Biochemist: The target is a DUF6017 domain-containing protein from Eubacteriales, possibly a single domain of it.

Target sequence: MDRIELTDAYREIIKENIEYDCMVSRYGKERLDETMELMLEVVLSKRPYIRIAGDDFPREVVKGRFLKINSGHLEYVFDCIDKNTTKVGNIKAYLMAALYNAPATMDSYYRAEVNHDLYGC

Starting minibinder: NDEEEDFEEFFDKALIEIILLKKKNESKKDILKSGNKEYFRKIIEKLAKKDGYPEKFVSIAFERIMRILFN

The two are predicted to dock like this:
Amino acid sequence: MDRIELTDAYREIIKENIEYDCMVSRYGKERLDETMELMLEVVLSKRPYIRIAGDDFPREVVKGRFLKINSGHLEYVFDCIDKNTTKVGNIKAYLMAALYNAPATMDSYYRAEVNHDLYGC
Amino acid sequence: NDEEEDFEEFFDKALIEIILLKKKNESKKDILKSGNKEYFRKIIEKLAKKDGYPEKFVSIAFERIMRILFN
């Protein structure tokens, strides 16, 4: 598998995972493509470590996290960005960190909500 | 080095194939396949044999892929 075939395979996986065709109507082609291309850049990285929020992580760990990102994670990240009133000096680094952390952050948030509902009854 | 690059090439091929198979199985609701991990391991073994990658890559790739996709 050459580099072009590899890139196309990962792009199609990412597009399916984030439900690109549905999400492009909601967030616009420019924004979604920029986000998807960032994700693809990370997944295709040949660097043994990738820097996220000032820490270095093994390539395979970061690749795995980005390949688990779905449309719900994207919605969460975009909502966080849209509600952020602070100017971000490096939007690419901010987006990368937000995407990397979204699956774990949302799982913790959802778990807290479920526990509250169970005990609140 | 050359062995690390060969491993990374194999790893990407194996990961993509397992992801696509996982999606296919979920689409068919074929969650009753016994030994899903062994099924995926056999696929990785077949890929290594078909494309001429060292057998030692299989165990390492398998363990990492399972951690990525099922943990």

Structural biologist: Every structure and binding outcome here is predicted rather than measured.

Biochemist: What does D12S do to the starting binder?

Structural biologist: It is expected to hurt badly. Asp12, in the binder's first helix, packs against the target's Leu6 and Tyr10, hydrogen-bonds to Tyr10 and forms salt bridges with Arg59 and Lys63. Serine is shorter and uncharged, and the mutant has no reliable docking position, probably because those bridges anchor it.

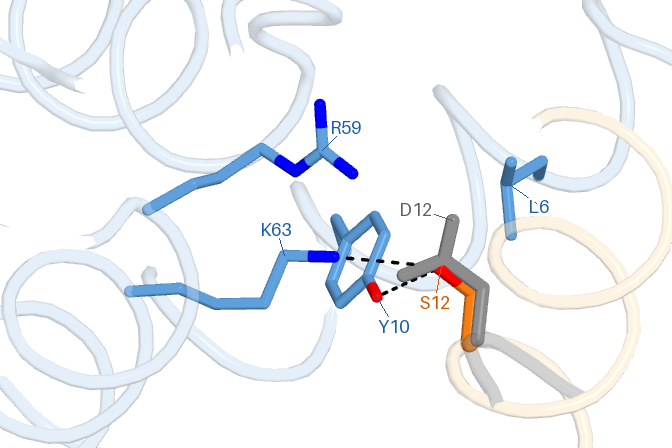
D12S near the target's Leu6, Tyr10, Arg59 and Lys63, with the old side chain gray, the new one orange and target residues blue. The close-ups each come from a single predicted structure, whose polar contacts are dashed; a bond that most other predictions lack is treated as absent in the text.

Biochemist: And K23Q?

Structural biologist: The modelled interaction is essentially unchanged. Farther along the first helix, Gln23 keeps lysine's packing on the target's Glu16 and hydrogen bond to Asn17, adding one to the backbone of Ile13. Positive charge seems unnecessary here. The starting design remains our reference, the best so far.

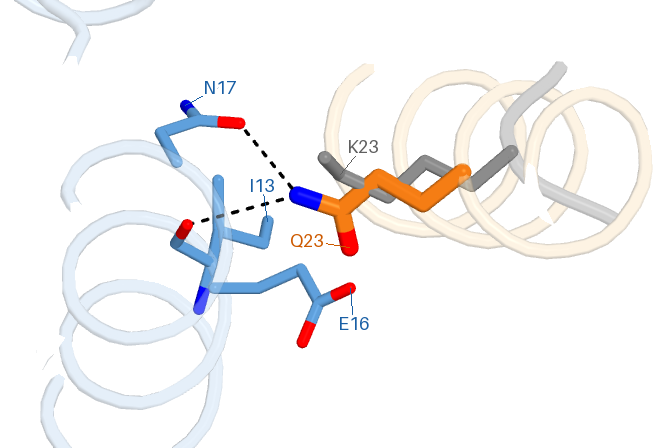
K23Q with the target's Ile13, Glu16 and Asn17.

Biochemist: How about R64H, I68D and N71L together?

Structural biologist: The modelled interaction gets far weaker, with no convincing placement. In the reference's third helix, Arg64 pairs with the target's Glu60, while Ile68 rests on Gly64 and makes a backbone hydrogen bond to Lys68. The terminal Asn71 only grazes Lys68. Losing a salt bridge or putting acid into a packed site could each be responsible.

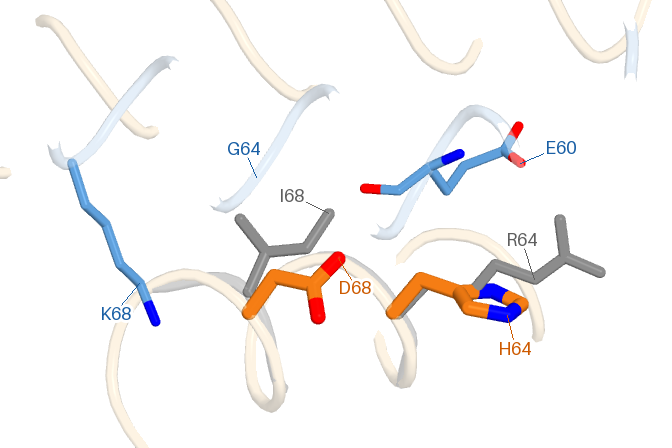
I68D and R64H laid onto the reference pose, near the target's Glu60, Gly64 and Lys68.

Biochemist: What about E8H, D12V and K13L?

Structural biologist: They are expected to hurt greatly, and the binder's position becomes uncertain. Its Glu8 and Asp12 both pair with the target's Arg59 in the reference, and its Lys13 lies against Met1. Removing both acids plausibly leaves that basic patch without a partner.

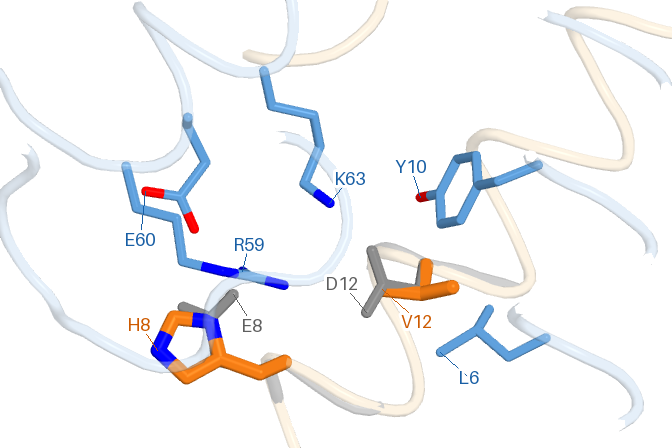
D12V and E8H laid onto the reference pose, beside the target's Leu6, Tyr10, Arg59, Glu60 and Lys63.

Biochemist: Suppose D12S is combined with R64L.

Structural biologist: The modelled interaction is much weaker, and no dependable complex emerges. Leucine cannot replace the binder's Arg64 as a salt-bridge partner for the target's Glu60, but D12S is already damaging alone, so we learn little about position 64.

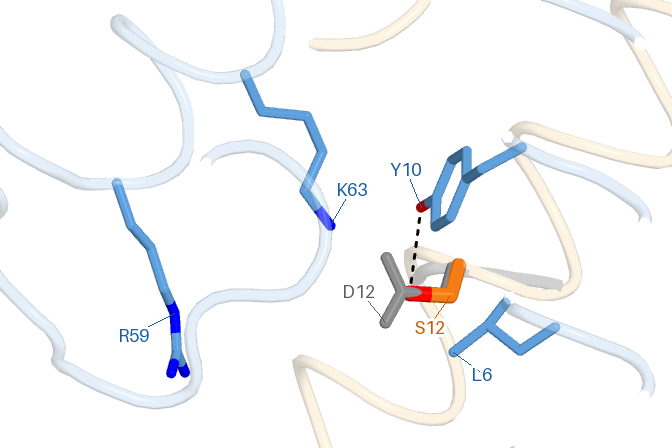
D12S facing the target's Leu6, Tyr10, Arg59 and Lys63.

Biochemist: What happens with D12E?

Structural biologist: It is expected to help, and this mutant becomes the reference. Glu12 has the same partners as aspartate: the target's Leu6, Tyr10, Arg59 and Lys63. The contacts alone don't explain the gain, though the extra methylene may let the carboxylate reach both basic residues more comfortably.

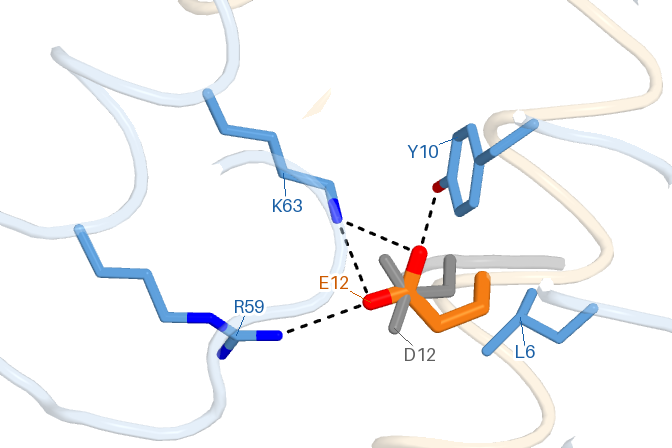
D12E among the target's Leu6, Tyr10, Arg59 and Lys63.

Biochemist: And E12L with L15I and I19L?

Structural biologist: The modelled interaction weakens sharply, and the binder docks differently. Leu12 still packs on the target's Leu6 and Tyr10 but loses the hydrogen bond and both salt bridges. Binder residue 15 leaves Lys63 and only brushes Ala9 and Ile13, while residue 19 moves from Ile13 and Leu67 to Asp8. Packing alone at 12 may be too little to hold the orientation.

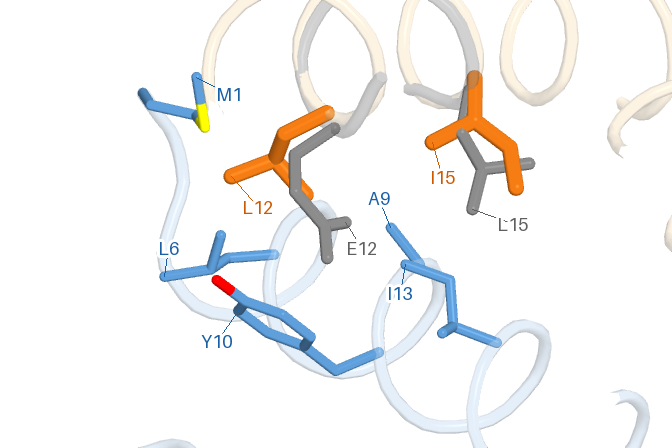
E12L and L15I, with the old binder laid onto the new pose, near the target's Met1, Leu6, Ala9, Tyr10 and Ile13.

Biochemist: What do E8K, E12W and K13L give?

Structural biologist: A far weaker modelled interaction, with no settled arrangement. The two binder acids that pair with the target's Arg59 become a potentially repulsive lysine and a bulky tryptophan. The residue lying on Met1 changes too, so blame cannot be apportioned.

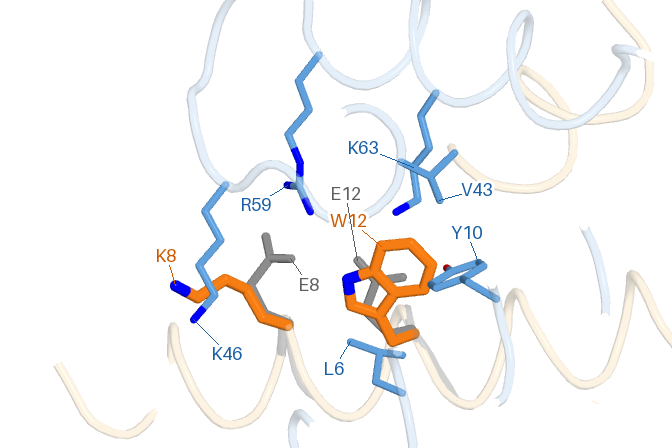
E12W and E8K laid onto the reference pose, with the target's Leu6, Tyr10, Val43, Lys46, Arg59 and Lys63.

Biochemist: How do E12L, I19T and R64E fare?

Structural biologist: They are expected to hurt severely, leaving no trustworthy pose. Besides removing the acid at binder position 12, they put a smaller, polar threonine where isoleucine packs on the target's Ile13 and Leu67. Glu64 would also face the target's Glu60, probably turning attraction into repulsion.

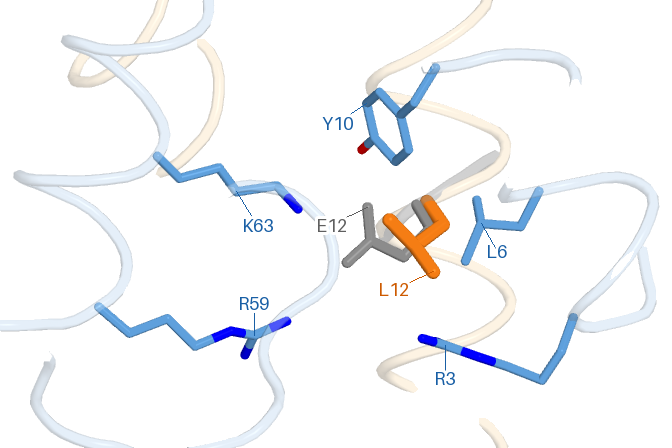
E12L laid onto the reference pose, near the target's Arg3, Leu6, Tyr10, Arg59 and Lys63.

Biochemist: What about F11M, E12D and K13E?

Structural biologist: The modelled interaction stays about level, so the reference stands. The binder's Asp12 keeps the target's Leu6, Tyr10 and Lys63 but loses Arg59, and Met11 gives up phenylalanine's faint touch on Glu60. Meanwhile the binder's Glu13 adds a hydrogen bond to Met1's backbone, and Leu15 gains packing on Tyr10. Gains and losses may cancel.

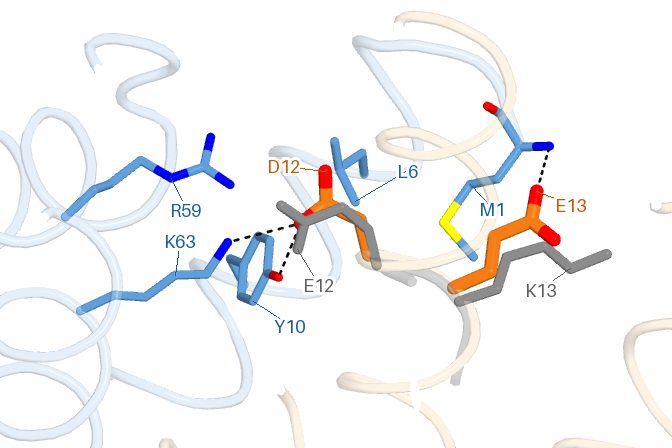
E12D and K13E with the target's Met1, Leu6, Tyr10, Arg59 and Lys63.

Biochemist: And E8G with I19F?

Structural biologist: That pair is expected to hurt, and the pose shifts. The larger Phe19 trades the target's Leu67 for its Glu12 and Glu16, keeping Ile13. Binder positions 8 and 12 both lose their bridges to Arg59, and new contacts, including one from the binder's Lys22 to Glu16, apparently don't compensate. The ring may fit poorly, or glycine may loosen the helix.

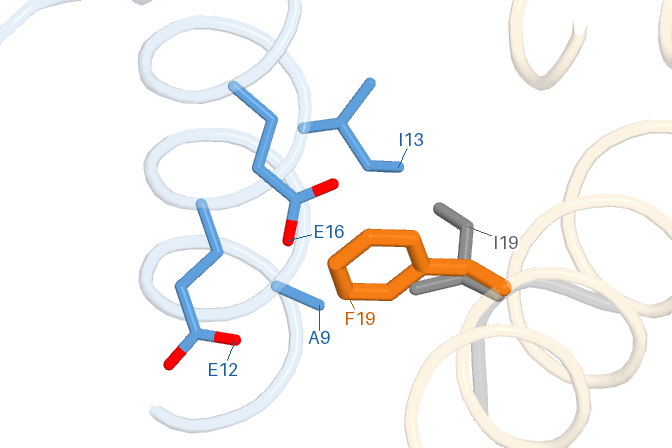
I19F, with the old binder laid onto the new pose, beside the target's Ala9, Glu12, Ile13 and Glu16.

Biochemist: What comes of E9L and I68M?

Structural biologist: The modelled interaction gets stronger, and both are carried forward. Met68 keeps isoleucine's packing on the target's Glu60 and backbone hydrogen bond to Lys68, while also lying along Lys63 and Gly64. The binder's Leu15 picks up Tyr10, whereas Leu9 gives up a hydrogen bond to Met1's backbone for glancing contacts. Methionine's flexible reach is a plausible cause, though it isn't isolated.

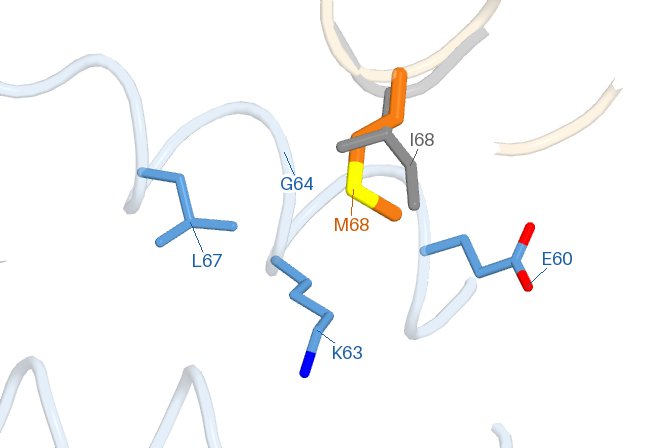
I68M with the target's Glu60, Lys63, Gly64 and Leu67.

Biochemist: How about E8Q, L15V and L20F?

Structural biologist: They are expected to make little difference. Binder position 8 is marginal in this reference and stays so. The shorter Val15 keeps the target's Tyr10 but loses Lys63, and Phe20 drops a slight contact with Ile13. The binder's Phe11 gains packing on Glu60 as Met68 loses its backbone hydrogen bond.

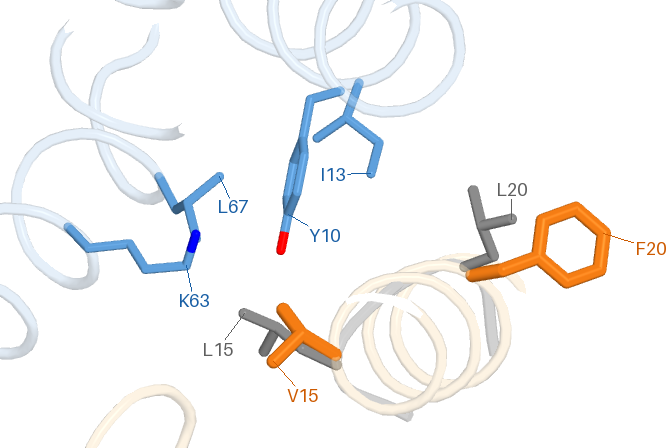
L15V and L20F near the target's Tyr10, Ile13, Lys63 and Leu67.

Biochemist: And L69V alone?

Structural biologist: The modelled interaction holds steady. Leucine and valine both merely skim the target's Lys68 from the binder's third helix, so size probably matters little there.

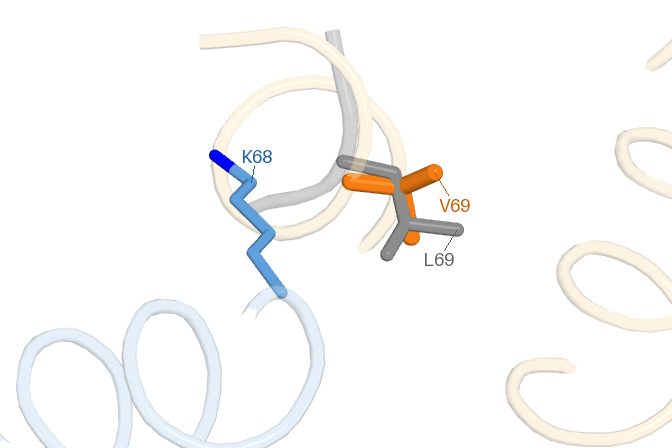
L69V beside the target's Lys68.

Biochemist: What do I19L, K23Q and K33L do?

Structural biologist: Together they are expected to help, giving a new reference. Leu19 retains packing on the target's Ile13 and Leu67. Gln23 keeps Glu16 and Asn17, and now both packs on Ile13 and hydrogen-bonds to its backbone. Loop position 33 stays clear of the target, and the binder's Arg64 loses its packing on Glu60. K23Q alone is neutral in the starting design, so the gain may depend on the combination.

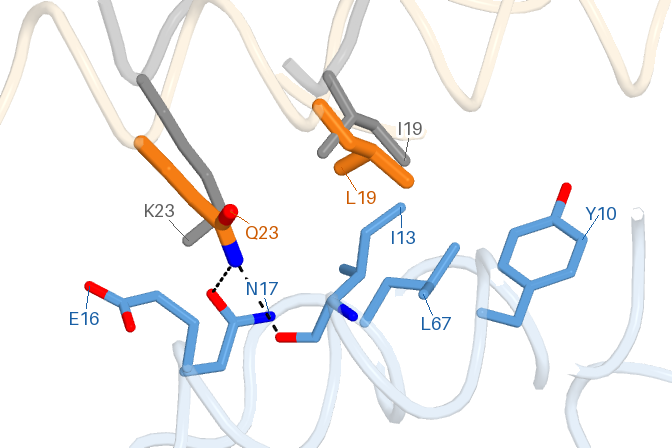
K23Q and I19L with the target's Tyr10, Ile13, Glu16, Asn17 and Leu67.

Biochemist: What about L20K, S27E and Y39H?

Structural biologist: No real change is expected. Lys20 loses leucine's packing on the target's Ile13, Glu27 brings a like charge near Glu16, and position 39, in the binder's second helix, makes no lasting contact either way. The apparent drawbacks may be too peripheral to matter.

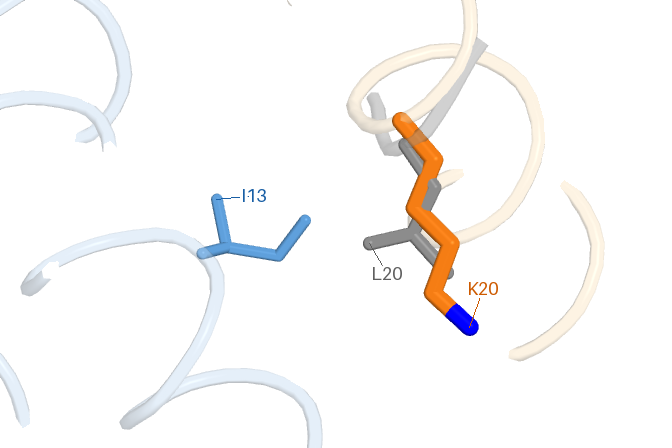
L20K near the target's Ile13.

Biochemist: And K13I?

Structural biologist: The modelled interaction is about the same. Isoleucine rests on the target's Met1 as lysine does, suggesting that this contact uses the carbon chain rather than the charge.

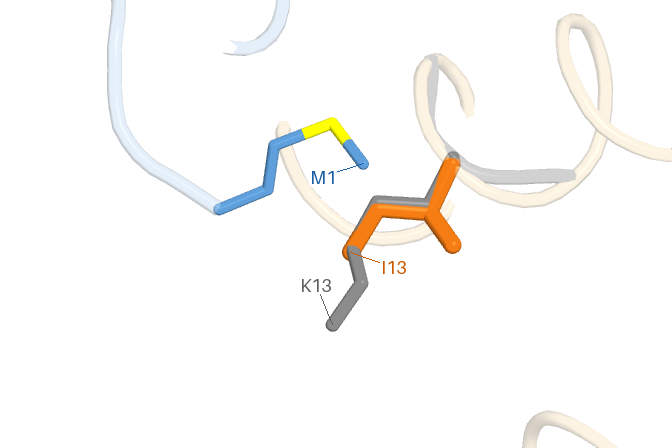
K13I against the target's Met1.

Biochemist: How do I18V, L20K and K22Q turn out?

Structural biologist: They are expected neither to help nor to hurt. Binder positions 18 and 22 have no stable target contact before or after. Lys20 again lets go of the target's Ile13, while the binder's Leu69 gains a backbone hydrogen bond to Lys68.

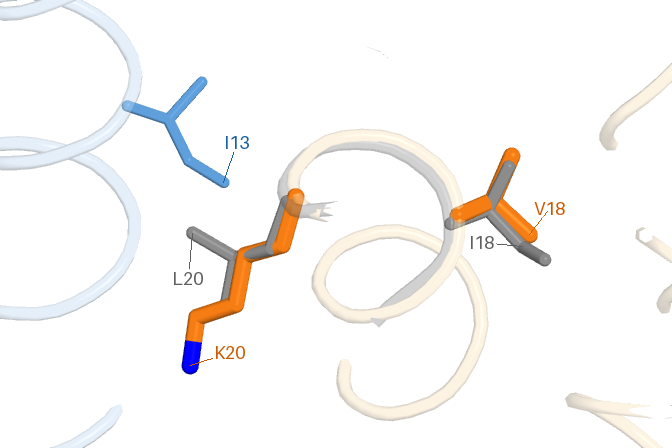
L20K and I18V with the target's Ile13.

Biochemist: Which design is best overall?

Structural biologist: The one carrying E9L, D12E, I19L, K23Q, K33L and I68M. Its modelled interaction is far stronger than the starting design's, and its interface is confidently predicted.

Final sequence: NDEEEDFELFFEKALIEILLLKQKNESKKDILLSGNKEYFRKIIEKLAKKDGYPEKFVSIAFERIMRMLFN

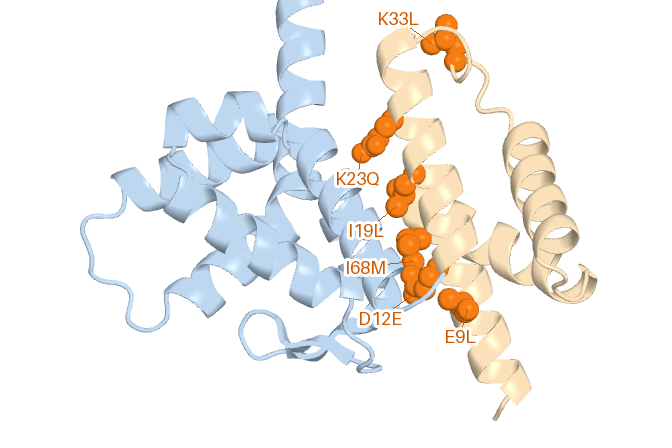
The final complex, with the target pale blue, the binder pale orange and side chains that differ from the start as orange spheres.

Biochemist: So what does this target want from a binder?

Structural biologist: The predictions favor, above all, an acid at binder position 12, preferably glutamate, to engage the target's Tyr10, Arg59 and Lys63. Along that helix they favor aliphatic residues at 15, 16 and 19, covering the target's Leu6, Ala9, Tyr10, Ile13 and Leu67, although the binder's Ile16 is never varied. Glutamine suits position 23, hydrogen-bonding to Asn17 and the Ile13 backbone. The third helix offers Arg64 to the target's Glu60 and lays Met68 across Glu60, Lys63 and Gly64. Binder positions 13, 20 and 69 appear tolerant.

The clearest thing to avoid is an uncharged residue at 12, since every such mutant is predicted to bind far more weakly. An aromatic or polar residue at 19 and acids at 64 or 68 also look unfavorable, though each appears only alongside other substitutions.